Biochemist: The target is a predicted transcriptional regulator from Paenibacillus: MGMTVIKTMGELIQDTRRALDITLTQLSEMSGIPKGTISKIEKGDVKRPEFETIRPLAMVLKIPLETLIDYYIETGLLINQQNTI

The starting antibody Fv is: VH: QVQLQQSGPRLVRPSQTLSLTCAISGDSVSNTTVTWSWIRQSPSRGLEWLGRTFIVGFVRNDYAVSVKSRITVNPDTSRNQFTLQLNSVTPEDTALYYCARASPPDPDSEGDVFDYWGQGTLVTVSS VL: QSALTQPASVSGSPGQSITISCTGTSSDILSSDLVNWYQQHPDKAPKVLLYEVSKRPSGVSSRFSGSKSGNTASLTISGLQAEDQADYHCSSPLDISTLVFGGGTKLTVL

Backbone model:
């Protein structure tokens, strides 16, 4: 079983895209998401990117749905903890 | 300081499975910013990328079309290594086999380069 | 039978410039600028020379330069030196999940 290093959504997108040798321009064209938006997501400038923005990126990159859902659940849990007291 | 050390048999009979191991030091097979590939070289076909494994929150494997039906590449995080298994080999699979790491050459690059290679294993497929 | 075609061999004299081509077998090959060049001396693993067509990693001489026009990438070696005698390989993504090397070019320095 491979060990999972905890990553941000942006790091997941960027590392997967680079591993596949896909440019930001190519990902933008294939996903329909503006190149600038993808860049901001990858750099972590978008702290909680909307699922409807991430889903097309993940589909192009063939990121498993289970992995995507796990990242959103973790992000939601951290935000809930940040809002306590 | 990354080093890739290959091991495995150098003679394989036709129809058997070629199995090689690439042990990693100075990095982790689970490093999420790199990928781990097998590449072979022969006089008739030059360098031939066979496939890769990488871990980015999940294990991902990609294989060249020419070998996709016969190849498996797996990471092994407990031993910090990755393996090649190539089934049903023929003499055409005789080659010098390399493992290699692919990594971004700078922070702004959009793709990877193969920056560290194993020492190479010459595998002969013969009876 | 690679999707990237390179000349089998090229030669030059010390001090000259030479160019090695890498041509995609169809218009879809080499559509991106993610083209790498590798140098390989005998009995050694390849070493990266250029990435993204023309960028040099730290420690690679400026004598090595690259360009791409249409479906052909080119590696140019200026001021040819004896140690440049080696095999040279281009690589490119083939599709979204795979990549390919060119057939390789043997450079002889006379």
């Amino acid at each position: 079983m491979g060990m999972t290093v905890i990553k941000t959504m942006g790091e997941l997108i960027q590392d997967t895209r680079r591993a596949l040798d896909i440019t930001l321009t190519q990902l933008s064209e294939m996903s329909g998401i503006p190149k600038g938006t993808i860049s901001k997501i990858e750099k972590g400038d978008v702290k909680r990117p909307e699922f409807e923005t991430i889903r097309p990126l993940a589909m192009v990159l063939k990121i498993p749905l289970e992995t995507l859902i796990d990242y959103y659940i973790e992000t939601g849990l951290l935000i809930n903890q940040q809002n306590t007291i | 300081q990354v080093q890739l050390q290959q091991s495995g048999p150098r003679l394989v009979r036709p129809s058997q499975t070629l199995s090689l191991t690439c042990a990693i030091s100075g990095d982790s097979v689970s490093n999420t910013t790199v990928t781990w590939s097998w590449i072979r070289q022969s006089p008739s076909r030059g360098l031939e990328w066979l496939g890769r494994t990488f871990i980015v929150g999940f294990v991902r494997n990609d294989y060249a079309v020419s070998v996709k039906s016969r190849i498996t590449v797996n990471p092994d995080t407990s031993r910090n290594q990755f393996t090649l298994q190539l089934n049903s080999v023929t003499p055409e699979d005789t080659a010098l086999y390399y493992c290699a790491r692919a990594s971004p050459p700078d922070p702004d690059s959009e793709g990877d380069v193969f920056d560290y290679w194993g020492q190479g294993t010459l595998v002969t497929v013969s009876s | 039978q690679s999707a990237l075609t390179q000349p089998a061999s090229v030669s030059g004299s010390p001090g000259q410039s030479i160019t090695i081509s890498c041509t995609g077998t169809s218009s879809d090959i080499l559509s991106s600028d993610l083209v790498n060049w590798y140098q390989q001396h005998p009995d050694k693993a390849p070493k990266v020379l250029l990435y993204e067509v023309s960028k040099r990693p730290s420690g690679v001489s400026s004598r090595f330069s690259g360009s791409k026009s249409g479906n052909t990438a080119s590696l140019t070696i200026s001021g040819l030196q004896a140690e440049d005698q080696a095999d040279y390989h281009c690589s490119s993504p083939l599709d979204i999940s795979t990549l390919v090397f060119g057939g390789g070019t043997k450079l002889t320095v006379l």

Structural biologist: All structures and outcomes here come from computation rather than measurement.

Biochemist: Numbering each chain sequentially, with H: for heavy, L: for light and no prefix for the target, does H:Thr35→Arg leave the target bound more firmly?

Structural biologist: No, far less firmly, by prediction. In CDR-H1, H:Thr35 rests against the target's helical Ala19. The variant cannot be placed reliably, but I suspect arginine is too bulky there.

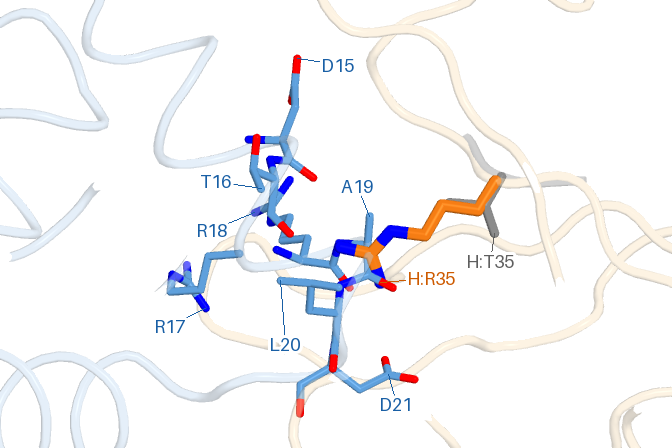
H:Thr35→Arg is overlaid on the starting pose near target Asp15 through Asp21, with the old side chain gray, the new orange and target residues blue. Throughout, dashed lines are the polar contacts of just the one model drawn; some don't hold up in repeat predictions, and the text doesn't count them.

Biochemist: Is H:Thr32→Ser with H:Gly111→Arg worth synthesizing for tighter binding?

Structural biologist: Likely so, as predicted binding improves. H:Ser32 keeps threonine's hydrogen bond to Lys7, gives up the packing there and adds a bond to Asp15. In CDR-H3, glycine only grazes Arg18 and Asp21, whereas H:Arg111 lies against Asp21 and forms a salt bridge. A few contacts elsewhere disappear, and this step cannot apportion credit. The variant becomes the parent sequence, on which we build.

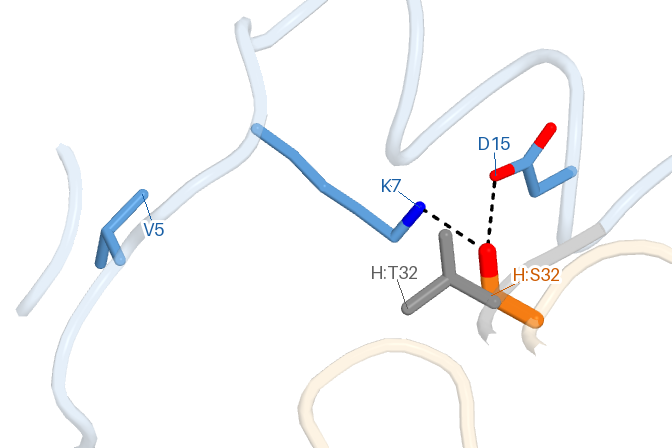
H:Thr32→Ser is shown with target Val5, Lys7 and Asp15.

Biochemist: Suppose I claim that reverting H:Ser32→Thr beats the parent sequence. Do you agree?

Structural biologist: I disagree; it is predicted to bind worse. Threonine recovers the Lys7 packing but loses the Asp15 bond, and the H:Pro107 backbone loses its bond to Arg18. This isolates a benefit of serine, whose hydroxyl may orient more freely without a neighboring methyl.

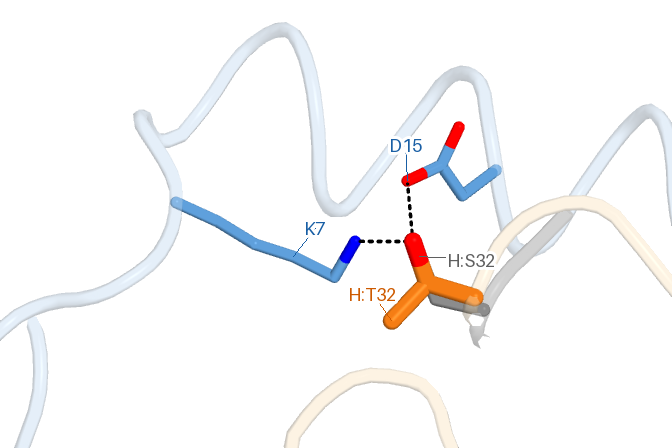
H:Ser32→Thr is shown with target Lys7 and Asp15.

Biochemist: After H:Ser32→Thr together with H:Phe58→Ile, is binding more or less avid?

Structural biologist: Far less avid, the modelling suggests. In the parent sequence, H:Phe58 of CDR-H2 covers a hydrophobic patch of Leu12, Ile63 and Pro64. The variant has no trustworthy structure, but it falls further than the threonine substitution alone, so losing the ring probably adds harm.

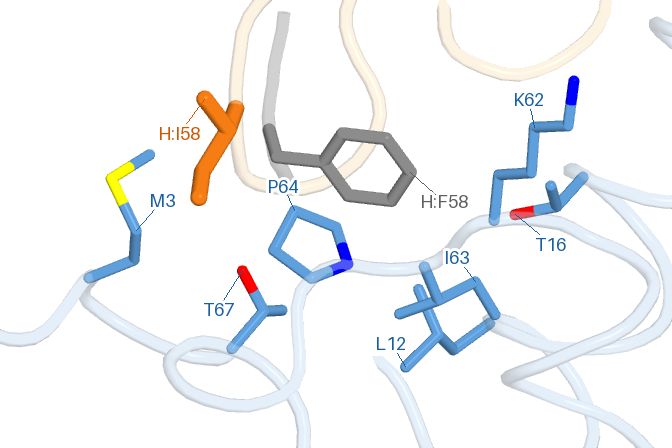
H:Phe58→Ile is overlaid on the parent pose near target Leu12, Ile63, Pro64 and Thr67.

Biochemist: True or false: H:Phe54→His with H:Arg111→His costs some binding.

Structural biologist: True, and the predicted loss is large. H:Phe54 normally contacts Ala19 and Leu20, while H:Arg111 pairs with Asp21. Histidine is more polar than phenylalanine and, unlike arginine, mostly neutral. Either change could hurt, and no dependable pose emerges to show how.

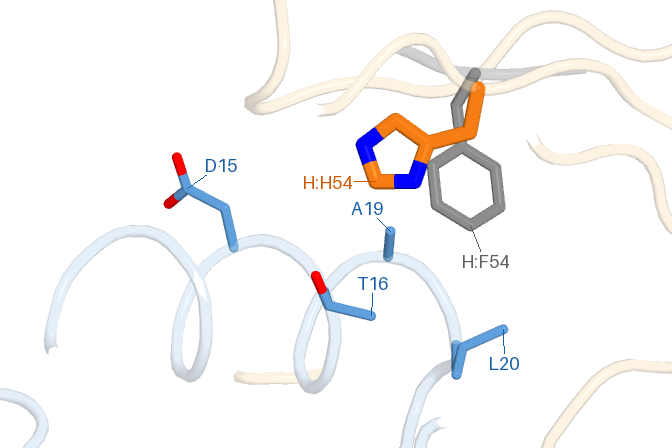
H:Phe54→His is overlaid on the parent pose near target Asp15, Thr16, Ala19 and Leu20.

Biochemist: Briefly, what is the expected effect of H:Thr35→Leu with H:Phe58→Leu?

Structural biologist: They are expected to diminish binding greatly. Leucine might crowd Ala19 where threonine fits, or cover Leu12, Ile63 and Pro64 less well than a flat ring. The variant's placement is uncertain, and neither substitution can be singled out.

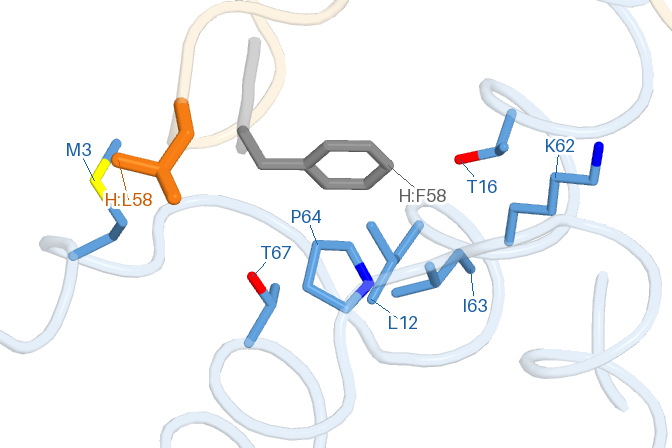
H:Phe58→Leu is overlaid on the parent pose near target Leu12, Ile63, Pro64 and Thr67.

Biochemist: I'm curious whether H:Glu110→Ser holds the target more firmly than the parent sequence.

Structural biologist: No, less firmly in the prediction. This CDR-H3 glutamate leans on Thr23, while serine hydrogen-bonds to Asp21 instead. New packing appears at Thr16, Arg18 and Thr67, but H:Ser32 loses its bonds and H:Thr35 leaves Ala19. The rearrangement seems to cost more than it returns.

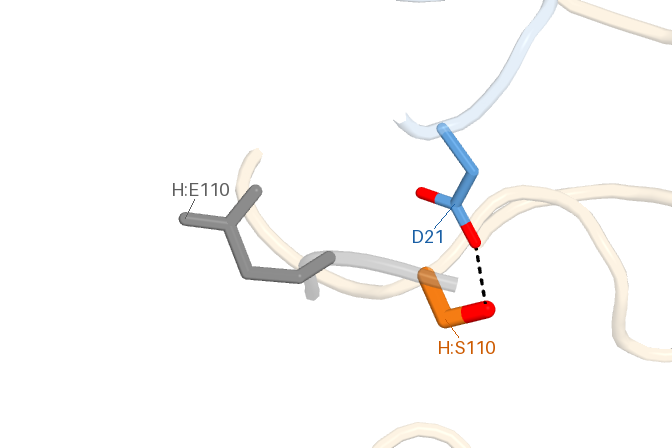
H:Glu110→Ser is shown near target Asp21, with the parent binder overlaid on the new pose.

Biochemist: Would H:Thr33→Lys be worth making?

Structural biologist: Probably yes, since computed binding improves. This CDR-H1 threonine has no persistent target contact, whereas lysine reaches Asp15, packing against it and forming a salt bridge. Its length and positive charge appear to suit that acidic spot on the helix. It joins the parent sequence.

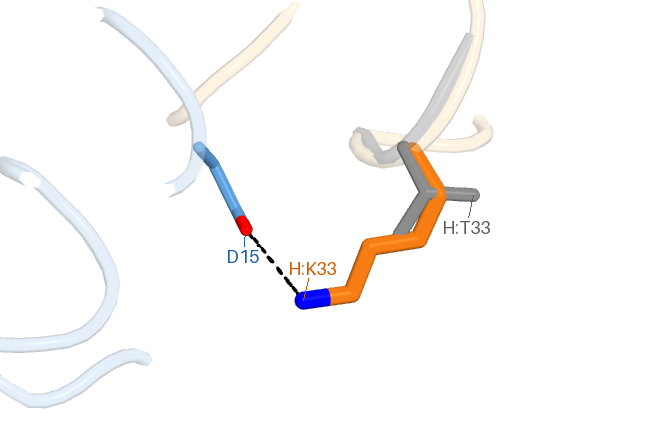
H:Thr33→Lys is shown with target Asp15.

Biochemist: My claim is that H:Ile55→Gln with H:Arg111→His makes a better binder. Agree or disagree?

Structural biologist: Disagree; predicted binding is far worse. Neither H:Ile55 nor its replacement steadily touches the target. H:His111 hydrogen-bonds to Asp21 but lacks arginine's packing and salt bridge. That is the likelier cause, despite added contacts at Thr16 and Leu24, though glutamine could disturb CDR-H2 indirectly.

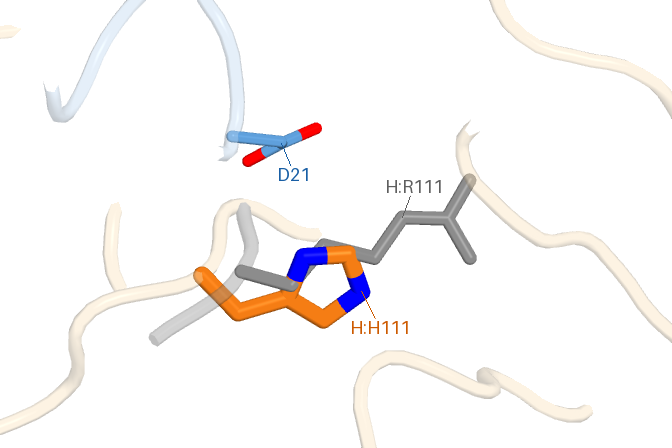
H:Arg111→His is shown with target Asp21.

Biochemist: With H:Lys33 now present, does H:Glu110→Ser bind more or less avidly?

Structural biologist: Much less avidly, by prediction. In this parent sequence, glutamate forms a salt bridge with Arg17 besides touching Thr23, while serine merely brushes Asp21 and Thr23. Serine does worse in both backgrounds, suggesting that reach matters, with charge perhaps contributing here.

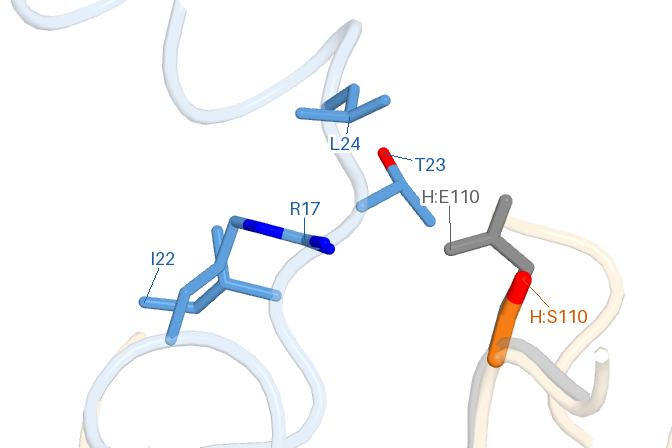
H:Glu110→Ser is shown with target Arg17, Ile22, Thr23 and Leu24.

Biochemist: True or false: H:Lys33→Ser with L:Ser32→Val sacrifices binding.

Structural biologist: False; modelled binding is about the same. The Asp15 salt bridge goes, as does the faint contact of L:Ser32 in CDR-L1 with Gln26, while L:Ser97 gains a hydrogen bond to Lys62. That might compensate, but the contacts don't settle it. The parent sequence stays.

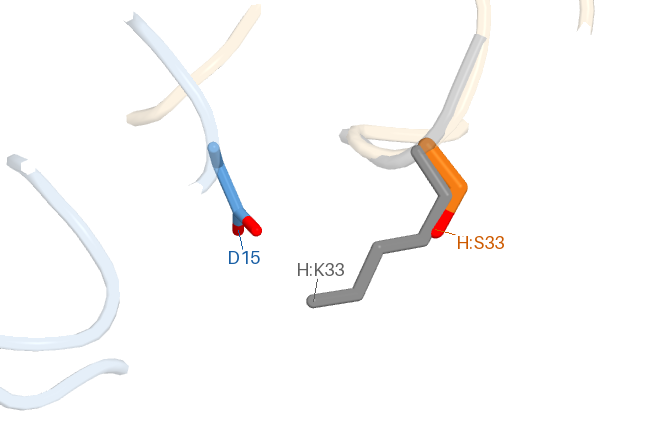
H:Lys33→Ser is shown with target Asp15.

Biochemist: What effect should I expect from H:Asp112→Asn?

Structural biologist: It is expected to enhance binding. This CDR-H3 aspartate puts a negative charge beside the target's Asp21. Asparagine keeps the backbone hydrogen bond to Asp21 and adds bonds to that residue and the Arg18 backbone. Replacing repulsion with hydrogen bonding plausibly outweighs the loss of H:Arg52's bond to the Ala19 backbone. The substitution is carried forward.

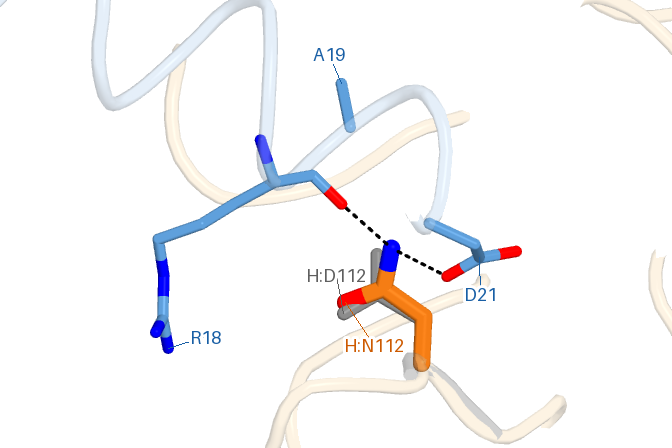
H:Asp112→Asn is shown with target Arg18, Ala19 and Asp21.

Biochemist: Does L:Ile96→Leu leave the target bound more firmly?

Structural biologist: No, about as firmly in the model. This CDR-L3 isoleucine nestles against Ile22, Met30 and Val60. Leucine retains Ile22 and Met30, which apparently suffices. The parent sequence keeps isoleucine.

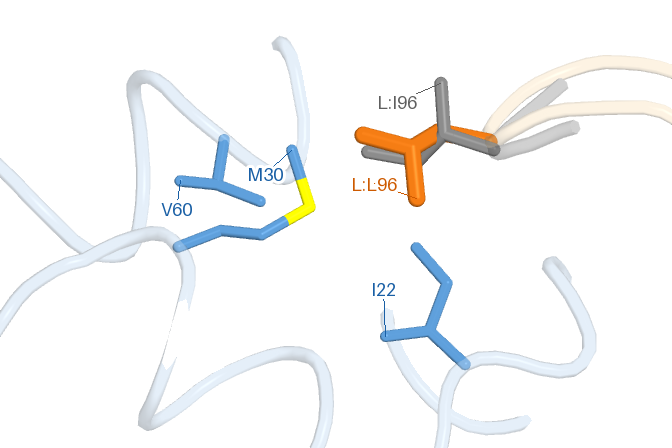
L:Ile96→Leu is shown with target Ile22, Met30 and Val60.

Biochemist: If I want tighter binding, is H:Arg60→Leu worth synthesizing?

Structural biologist: No, it is predicted to bind worse. In CDR-H2, arginine lies along Leu20 and hydrogen-bonds to the Leu61 backbone. Leucine's side chain cannot make that bond and only skims the area. H:Ser32 also loses Asp15, and H:Lys33 approaches the like-charged Lys7. Extra packing at Thr16 and Lys7 seems insufficient to compensate.

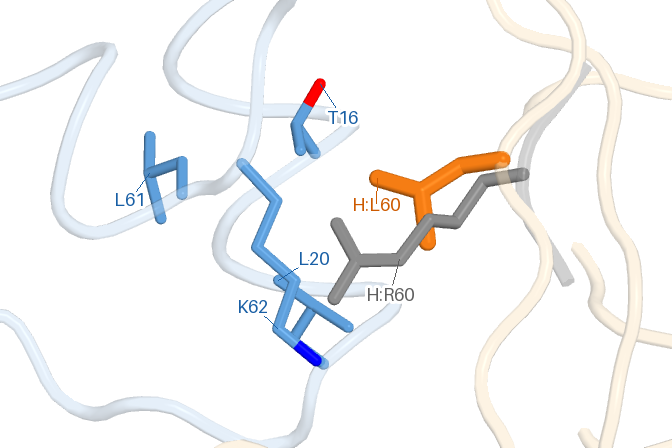
H:Arg60→Leu is shown with target Thr16, Leu20, Leu61 and Lys62.

Biochemist: Would you agree that H:Arg111→Lys with L:Ile96→Met beats the parent sequence?

Structural biologist: No, the predictions are about equal. Lysine preserves the packing and salt bridge at Asp21, while methionine keeps Ile22 and Met30 but not Val60. H:Glu110 also regains its Arg17 salt bridge. Conserving charge and hydrophobicity seems tolerated, and the parent sequence stands.

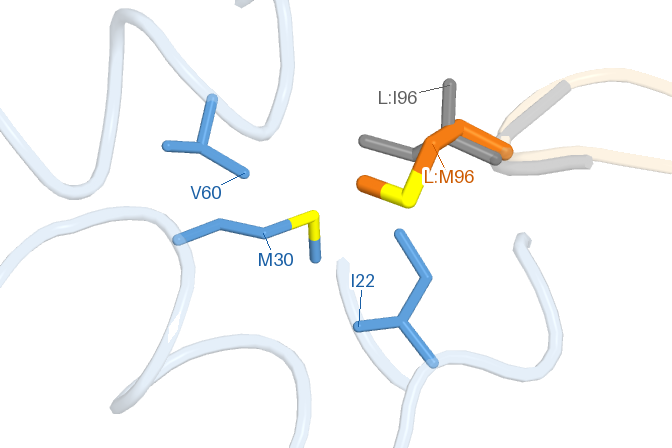
L:Ile96→Met is shown with target Ile22, Met30 and Val60.

Biochemist: Which design is best overall?

Structural biologist: It carries H:Thr32→Ser, H:Thr33→Lys, H:Gly111→Arg and H:Asp112→Asn. With a confidently modelled interface, it is predicted to bind far better than the start: VH: QVQLQQSGPRLVRPSQTLSLTCAISGDSVSNSKVTWSWIRQSPSRGLEWLGRTFIVGFVRNDYAVSVKSRITVNPDTSRNQFTLQLNSVTPEDTALYYCARASPPDPDSERNVFDYWGQGTLVTVSS VL: QSALTQPASVSGSPGQSITISCTGTSSDILSSDLVNWYQQHPDKAPKVLLYEVSKRPSGVSSRFSGSKSGNTASLTISGLQAEDQADYHCSSPLDISTLVFGGGTKLTVL

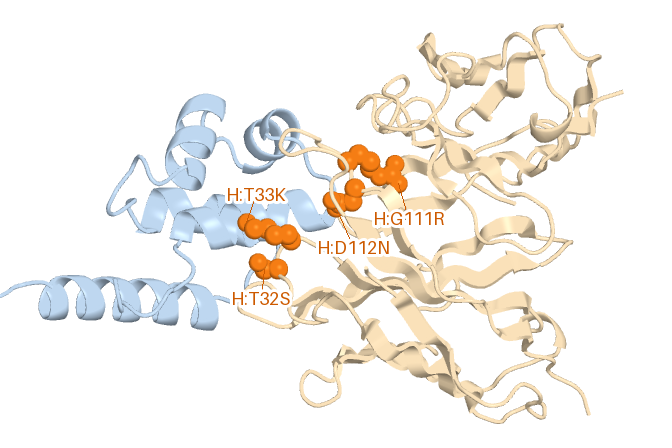
The final complex shows the target pale blue, the binder pale orange and side chains differing from the start as orange spheres.

Biochemist: So what does this target want from a binder?

Structural biologist: The predictions favor complementing its aspartates. Asp21 suits a long positive side chain at H:111, arginine or apparently lysine, beside a neutral hydrogen-bonding H:Asn112. Asp15 suits small, polar H:Ser32 and positive H:Lys33, although one paired variant does as well without that lysine.

They also favor keeping aromatic H:Phe54 and H:Phe58 on the hydrophobic patches, though both are changed only alongside other substitutions. Compact H:Thr35 fits against Ala19, H:Arg60 reaches the Leu61 backbone, and H:Glu110 reaches Thr23 and sometimes Arg17. L:96 accepts several aliphatic or similarly hydrophobic side chains.

They argue against bulk at H:35, histidine at H:111, negative charge at H:112, and shortening H:Arg60 or H:Glu110.